Point mutations in a minibinder designed against a Rhodopila globiformis protein

The target is a polymerase beta nucleotidyltransferase domain-containing protein from Rhodopila globiformis, possibly a single domain of it.

Target sequence: MGSSAELLQRFRRDAERLYPVRLDRAILFGSRARGDAREDSDWDIALFIADFDRGRESRPLNFLCADYRLRGLKVSAIGLPTNRHGVDPGLLKHIDHDGVSL

Starting binder sequence: HLPQDARIFLEYLEPVQRAVRRRDKGKAYIELGQLEAMIDAIEKRRREEGPEGMEWYEEYVLGGRTAEVIRAARELIRQ

The two are predicted to dock like this:
Amino acid sequence: MGSSAELLQRFRRDAERLYPVRLDRAILFGSRARGDAREDSDWDIALFIADFDRGRESRPLNFLCADYRLRGLKVSAIGLPTNRHGVDPGLLKHIDHDGVSL
Amino acid sequence: HLPQDARIFLEYLEPVQRAVRRRDKGKAYIELGQLEAMIDAIEKRRREEGPEGMEWYEEYVLGGRTAEVIRAARELIRQ
């Protein structure tokens, strides 16, 4: 089993394959990015995807997250449009303040 | 004690159930999508690795509680 860093990079590559050419950035945020996570804390990931429609396009990402969770990495990923339209400002604040590029 | 995978599954099931109880259509829509994707992932793993060690699957994934929660969520979302 690879390190968490290796698994996160694999997750990023898998996410890029789900949304070819459209994935702009993958940002780790939350307690894992801040360094104050517990062992059972989620790996909170924001994926900025061009023209992403969360209501219509989340299924492949939800499946990827579920697959990683069953393999022992508690990924909690959310897809977001790159232009940030309709995104909760509080969520963006956390991503912008704490986020680390994958 | 519940197996680890059953605990993971319940983490997906319980939010759907809460959204239904609160009649929160938006939350139910999002959480049901995540639960359905988890079921798909479990089914894929079950097909690829076989049913060994998956006795919890029939109790929790195929169980009446899960079926009722999904049915109720779909009904709520349609309203």
């Amino acid at each position: 089993m690879g390190s968490s860093a290796e698994l996160l990079q694999r997750f990023r590559r898998d996410a890029e394959r789900l949304y070819p050419v459209r994935l702009d950035r993958a940002i780790l945020f939350g307690s894992r990015a801040r360094g104050d996570a517990r062992e059972d804390s989620d790996w909170d990931i924001a994926l900025f995807i061009a023209d992403f429609d969360r209501g219509r396009e989340s299924r492949p990402l939800n499946f990827l997250c579920a697959d990683y969770r069953l393999r022992g990495l508690k990924v909690s990923a959310i897809g977001l449009p790159t232009n940030r339209h309709g995104v909760d400002p509080g969520l963006l604040k956390h991503i912008d303040h704490d986020g680390v590029s994958l | 004690h519940l197996p680890q995978d059953a605990r993971i599954f319940l983490e997906y099931l319980e939010p759907v159930q809460r959204a239904v109880r609160r009649r929160d259509k938006g939350k139910a829509y999002i959480e049901l999508g995540q639960l359905e994707a988890m079921i798909d992932a479990i089914e894929k793993r079950r097909r690829e690795e076989g049913p060994e060690g998956m006795e919890w699957y029939e109790e929790y994934v195929l169980g009446g509680r899960t079926a009722e929660v999904i049915r109720a969520a779909r009904e709520l979302i349609r309203q």

All structures and binding outcomes here are computed predictions, with no experimental measurement behind them.

The first mutant carries M38I in helix 2 of the starting binder, which serves as the baseline. Predicted affinity falls sharply. Met38 rests against target Ala66 and Leu70, whereas the Ile38 mutant cannot be placed on the target with confidence. Both side chains are hydrophobic, so shape is the likelier problem: isoleucine branches at its β-carbon, putting bulk beside the backbone where methionine is slim and flexible.

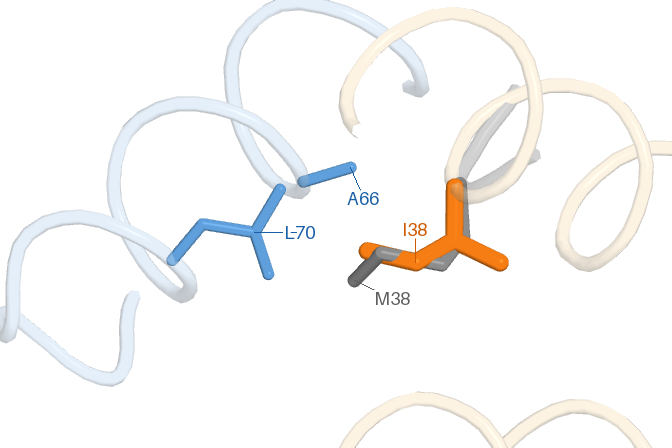
M38I near target Ala66 and Leu70, with the old side chain in gray, the new one in orange and target residues in blue. The close-ups each come from a single predicted structure, whose polar contacts are dashed; a bond that most other predictions lack is treated as absent in the text.

A41P, further along helix 2, brings a large fall in predicted affinity. The methyl group of binder Ala41 fits against target Phe63 and Ala66, and with proline there is no reliable model of the complex. Proline lacks the amide hydrogen needed for helical hydrogen bonding, so it probably distorts the helix just where it meets the target.

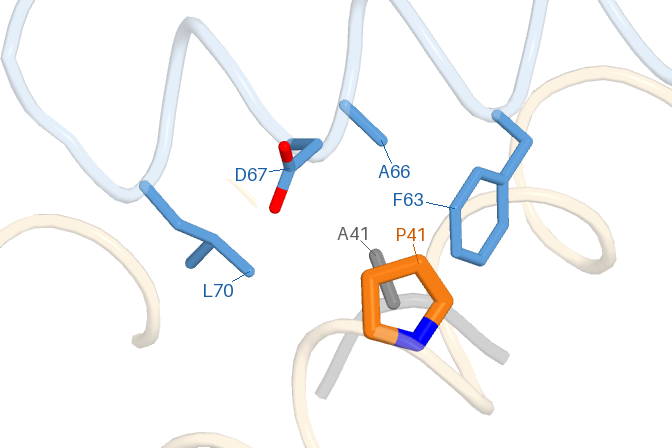
A41P laid onto the baseline pose, with target Phe63, Ala66, Asp67 and Leu70.

With I8H, in helix 1, predicted affinity falls steeply. Binder Ile8 only grazes target Arg69 and Leu70, yet histidine leaves the binding mode uncertain. So light a contact hardly explains the size of the loss. A polar ring may suit this partly hydrophobic spot poorly, or isoleucine may help hold the binder's own helices together.

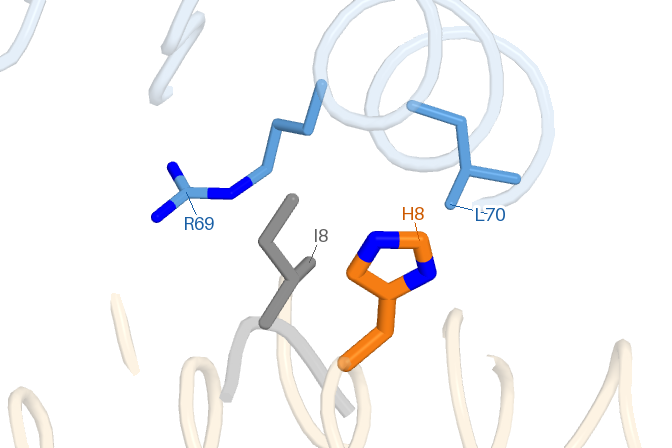
I8H beside target Arg69 and Leu70.

The helix 1 mutation Y12W makes predicted affinity fall a long way. Binder Tyr12 both lies against target Arg69 and forms a hydrogen bond with it, while the tryptophan mutant has no dependable bound structure. Tryptophan remains aromatic but is larger and has no hydroxyl, and either difference could spoil the fit to the arginine.

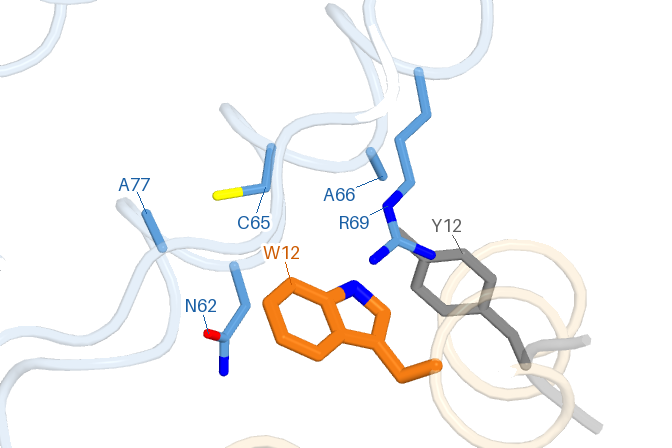
Y12W with target Asn62, Cys65, Ala66, Arg69 and Ala77.

At the neighboring position, E11T produces a large fall in predicted affinity. Binder Glu11 forms a salt bridge with target Arg69. Threonine is short and uncharged, so it cannot supply that pairing, and the mutant's placement on the target becomes doubtful. The result suggests that the charge pair helps anchor helix 1.

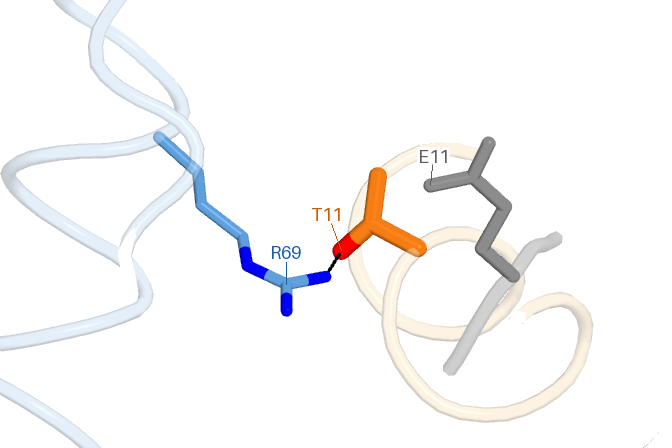
E11T next to target Arg69.

D40E lengthens an acidic side chain in helix 2, and predicted affinity rises. Like Asp40 before it, binder Glu40 makes a salt bridge with target Arg59 and leans on Phe63. Since the partners are unchanged, the gain may come from an easier reach to the arginine or from glutamate's greater preference for helices. This mutant becomes the baseline.

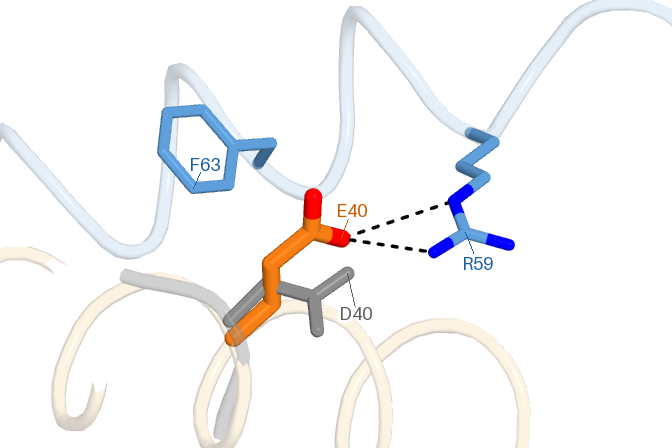
D40E with target Arg59 and Phe63.

When A41Y is added to this baseline, predicted affinity falls heavily. The close contact of binder Ala41 with target Phe63 and Ala66 gives way to a complex that cannot be modelled with assurance. An aromatic partner for Phe63 might seem attractive, but there is probably too little room between the helices for a tyrosine ring.

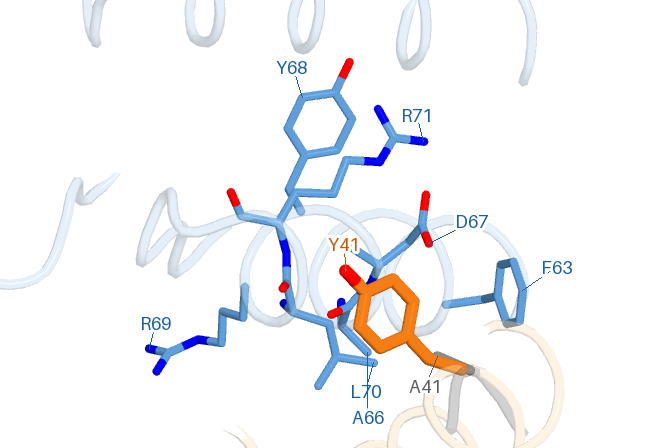
A41Y superimposed on the baseline pose, among target Phe63, Ala66, Asp67, Arg69 and Leu70.

For E11S, in helix 1, the fall in predicted affinity is large. The mutation removes the carboxylate that pairs binder Glu11 with target Arg69, and no trustworthy binding mode emerges. Unbranched serine fares like branched threonine, which points to the loss of charge and reach as the shared cause.

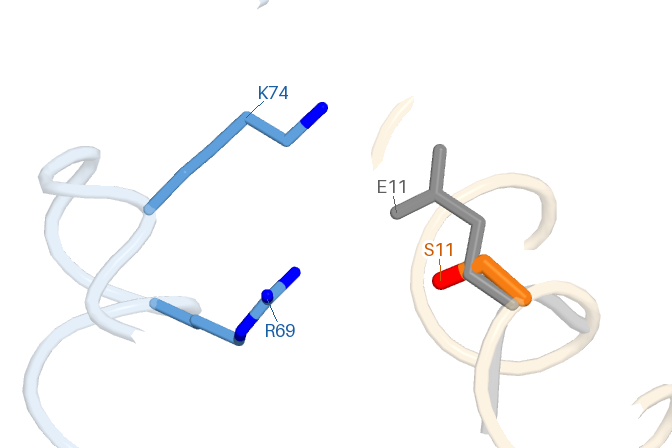
E11S laid onto the baseline pose, with target Arg69 and Lys74.

E40P, in helix 2, sends predicted affinity far below the baseline. Binder Glu40 pairs with target Arg59 and touches Phe63, whereas the position of the proline mutant on the target is unresolved. Proline removes the negative charge and is also likely to bend the helix, and this mutant cannot separate the two effects.

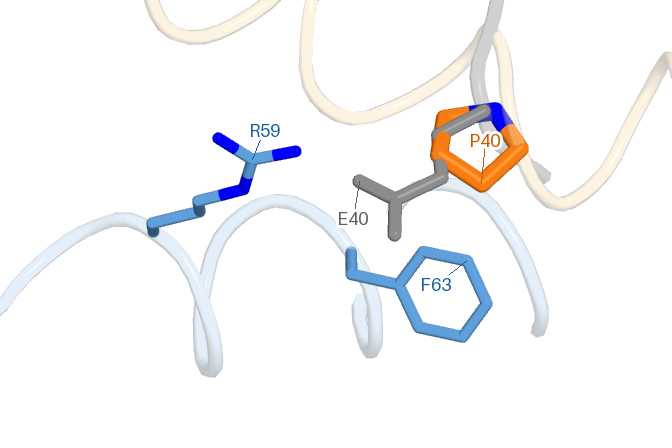
E40P overlaid on the baseline pose, with target Arg59 and Phe63.

I42V shortens a helix 2 side chain by one carbon, and predicted affinity falls greatly. Binder Val42 still meets target Leu70, as Ile42 does, but the hydrogen bond from binder Tyr29 to the backbone of target Gly55 disappears. Tyr29 lies several helical turns away, so the smaller side chain may subtly change how the whole helix is seated.

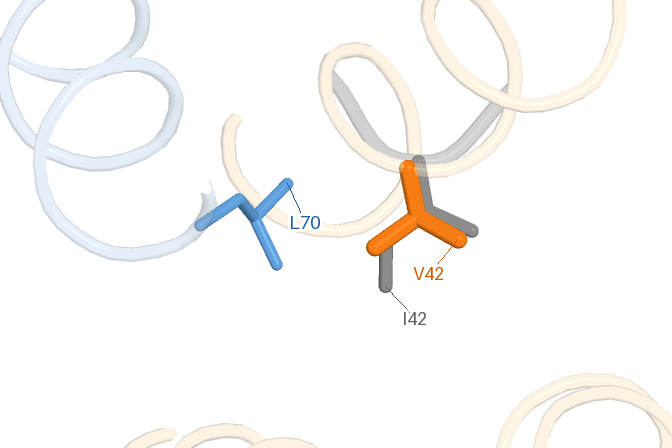
I42V against target Leu70.

With Q34K, also in helix 2, predicted affinity rises. Binder Gln34 and its replacement Lys34 each make only glancing contact with target Asn62, so the contacts do not explain the improvement. An effect on the binder's own helix or overall charge is possible. The mutation joins D40E in the baseline.

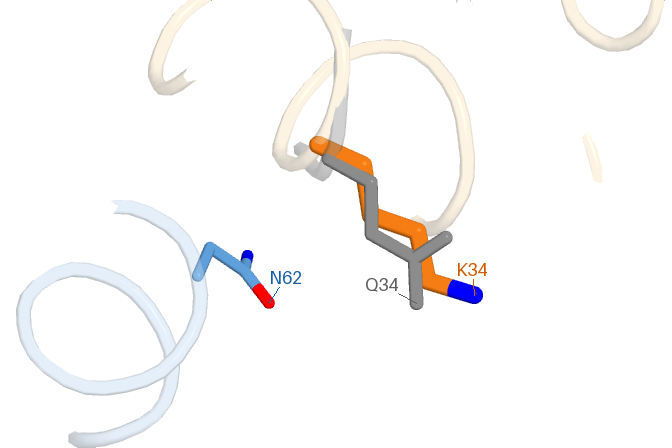
Q34K near target Asn62.

I8K puts a positive charge into helix 1, and predicted affinity falls sharply. In this baseline binder Ile8 just brushes target Arg69, and the lysine mutant yields no credible complex. Repulsion from the arginine could contribute, but histidine is also unfavorable, so the simpler inference is that this position needs a hydrophobic side chain.

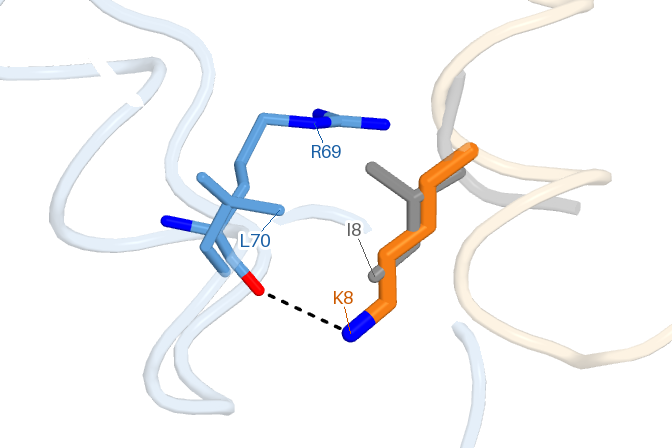
I8K beside target Arg69 and Leu70.

A41E, in helix 2, likewise causes a steep fall in predicted affinity. Glutamate brings bulk and charge to the nonpolar contact between binder Ala41 and target Phe63 and Ala66, and the bound arrangement is left in doubt. Together with proline and tyrosine, it suggests a site that needs a small residue compatible with a regular helix.

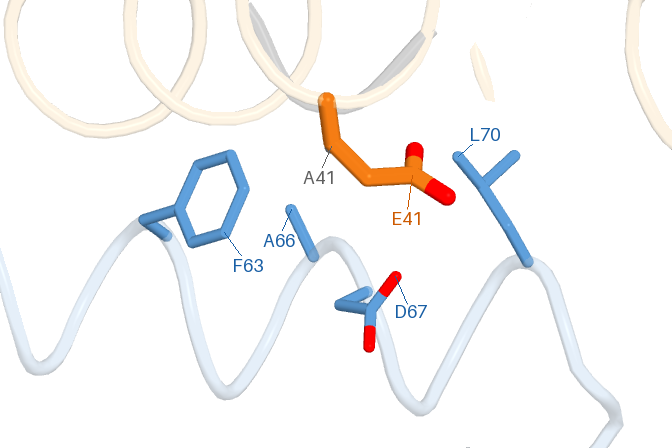
A41E placed on the baseline pose, with target Phe63, Ala66, Asp67 and Leu70.

M38L, in the same helix, leaves predicted affinity essentially unchanged. Binder Leu38 covers target Ala66 and Leu70 just as Met38 does. Leucine branches one carbon further out than isoleucine and is more at home in a helix, which may explain why it is tolerated where its isomer is not. The baseline keeps methionine.

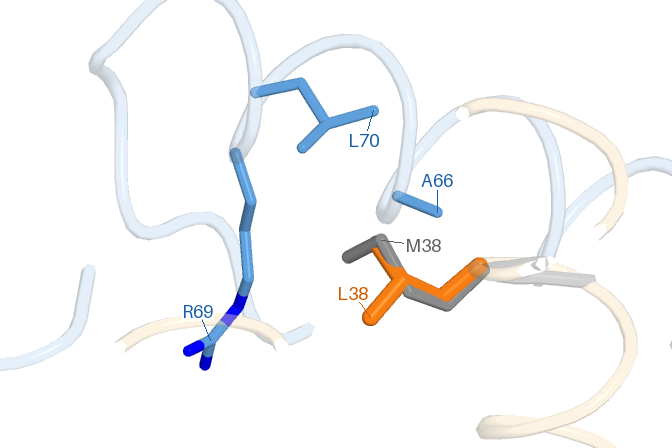
M38L with target Ala66, Arg69 and Leu70.

G33N gives a helix 2 position a side chain, and predicted affinity rises. Binder Gly33 scarcely reaches target Asn62, whereas Asn33 forms a hydrogen bond with it and lies against target Arg59. Binder Glu36 also gains a salt bridge to Arg59. The amide appears to fill a gap on this polar part of the target, and replacing flexible glycine may also steady the helix. The mutation is carried into the baseline.

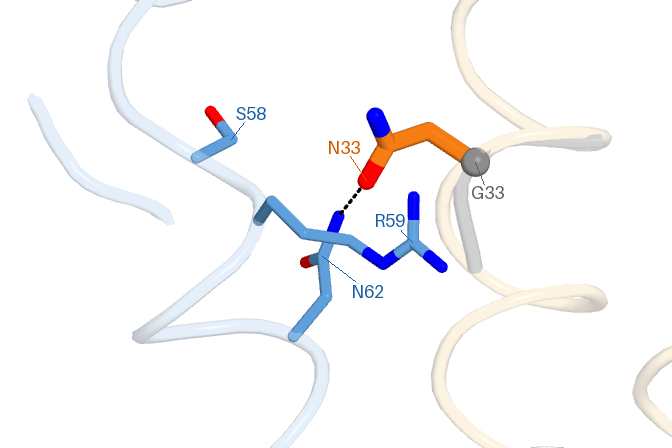
G33N with target Ser58, Arg59 and Asn62.

One helical turn further on, A37I makes predicted affinity fall. Binder Ala37 sits against target Asn62 and Phe63. Ile37 keeps Asn62 but trades Phe63 for Cys65 and Ser76, and the binder adopts a different pose. The larger, branched side chain probably cannot fit the original seat and pushes the binder into a less favorable one. Alanine is retained.

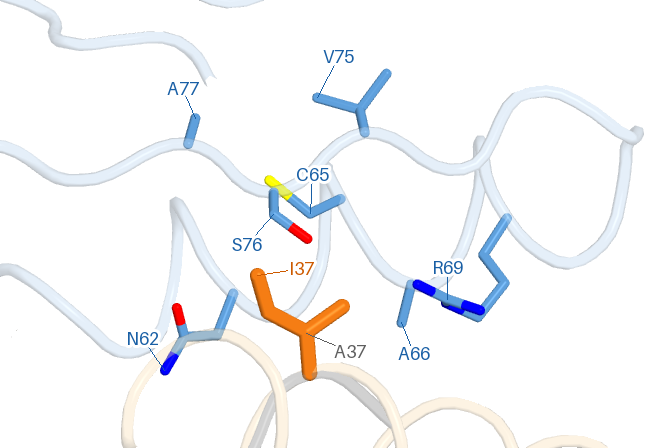
A37I with the earlier binder laid onto the new pose, showing target Asn62, Cys65, Ala66 and Ser76.

M38L is tested again, now alongside Asn33, and predicted affinity holds about steady. Binder Leu38 preserves methionine's contacts with target Ala66 and Leu70. Elsewhere, binder Ile8 gains contact with target Leu70, while binder Glu11 loses the salt bridge it makes to target Lys74 in this baseline. These changes may offset each other, and the mutation is not kept.

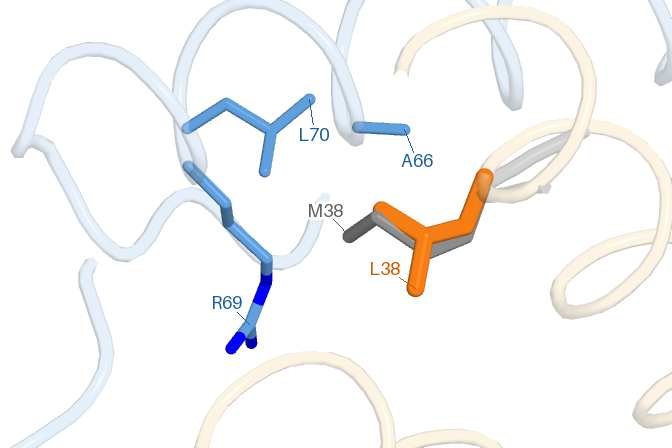
M38L in the Asn33 background, with target Ala66, Arg69 and Leu70.

The best design overall is G33N/Q34K/D40E. Its predicted affinity is far above that of the starting binder, and its interface is modelled with confidence.

Final binder sequence: HLPQDARIFLEYLEPVQRAVRRRDKGKAYIELNKLEAMIEAIEKRRREEGPEGMEWYEEYVLGGRTAEVIRAARELIRQ

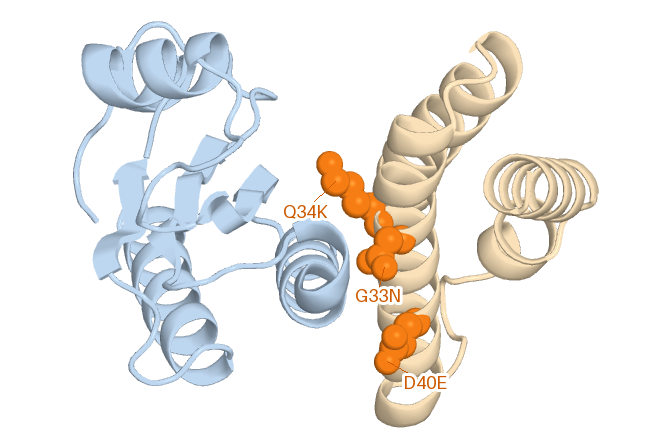
The final complex, with the target in pale blue, the binder in pale orange and side chains that differ from the start as orange spheres.

The predictions favor a binder that lays a helix closely along the target's hydrophobic patch of Phe63, Ala66 and Leu70. Binder positions 37 and 41 do best as alanine, probably because space there is tight. Position 38 takes methionine or leucine, and position 42 prefers isoleucine to valine against target Leu70. Binder Lys44 on target Phe63, and the hydrogen bonds from binder Tyr29 and Arg45 to the backbones of target Gly55 and Leu70, complete this face, although those positions are not varied here.

Around the patch, the predictions favor acidic and polar partners for the target's arginines. Target Arg59 pairs with binder Glu36 and Glu40 and touches binder Asn33, whose amide also bonds to target Asn62. Target Arg69 is held by binder Ile8, Tyr12 and Glu11, the last of which also reaches target Lys74. Lysine is preferred to glutamine at binder position 34, for reasons the contacts leave open.

The binder changes to avoid, according to these predictions, are proline at 40 or 41, bulk at 37 or 41, charge at 41, β-branching at 38, a shorter side chain at 42, polar or basic residues at 8, short neutral residues at 11 and tryptophan at 12.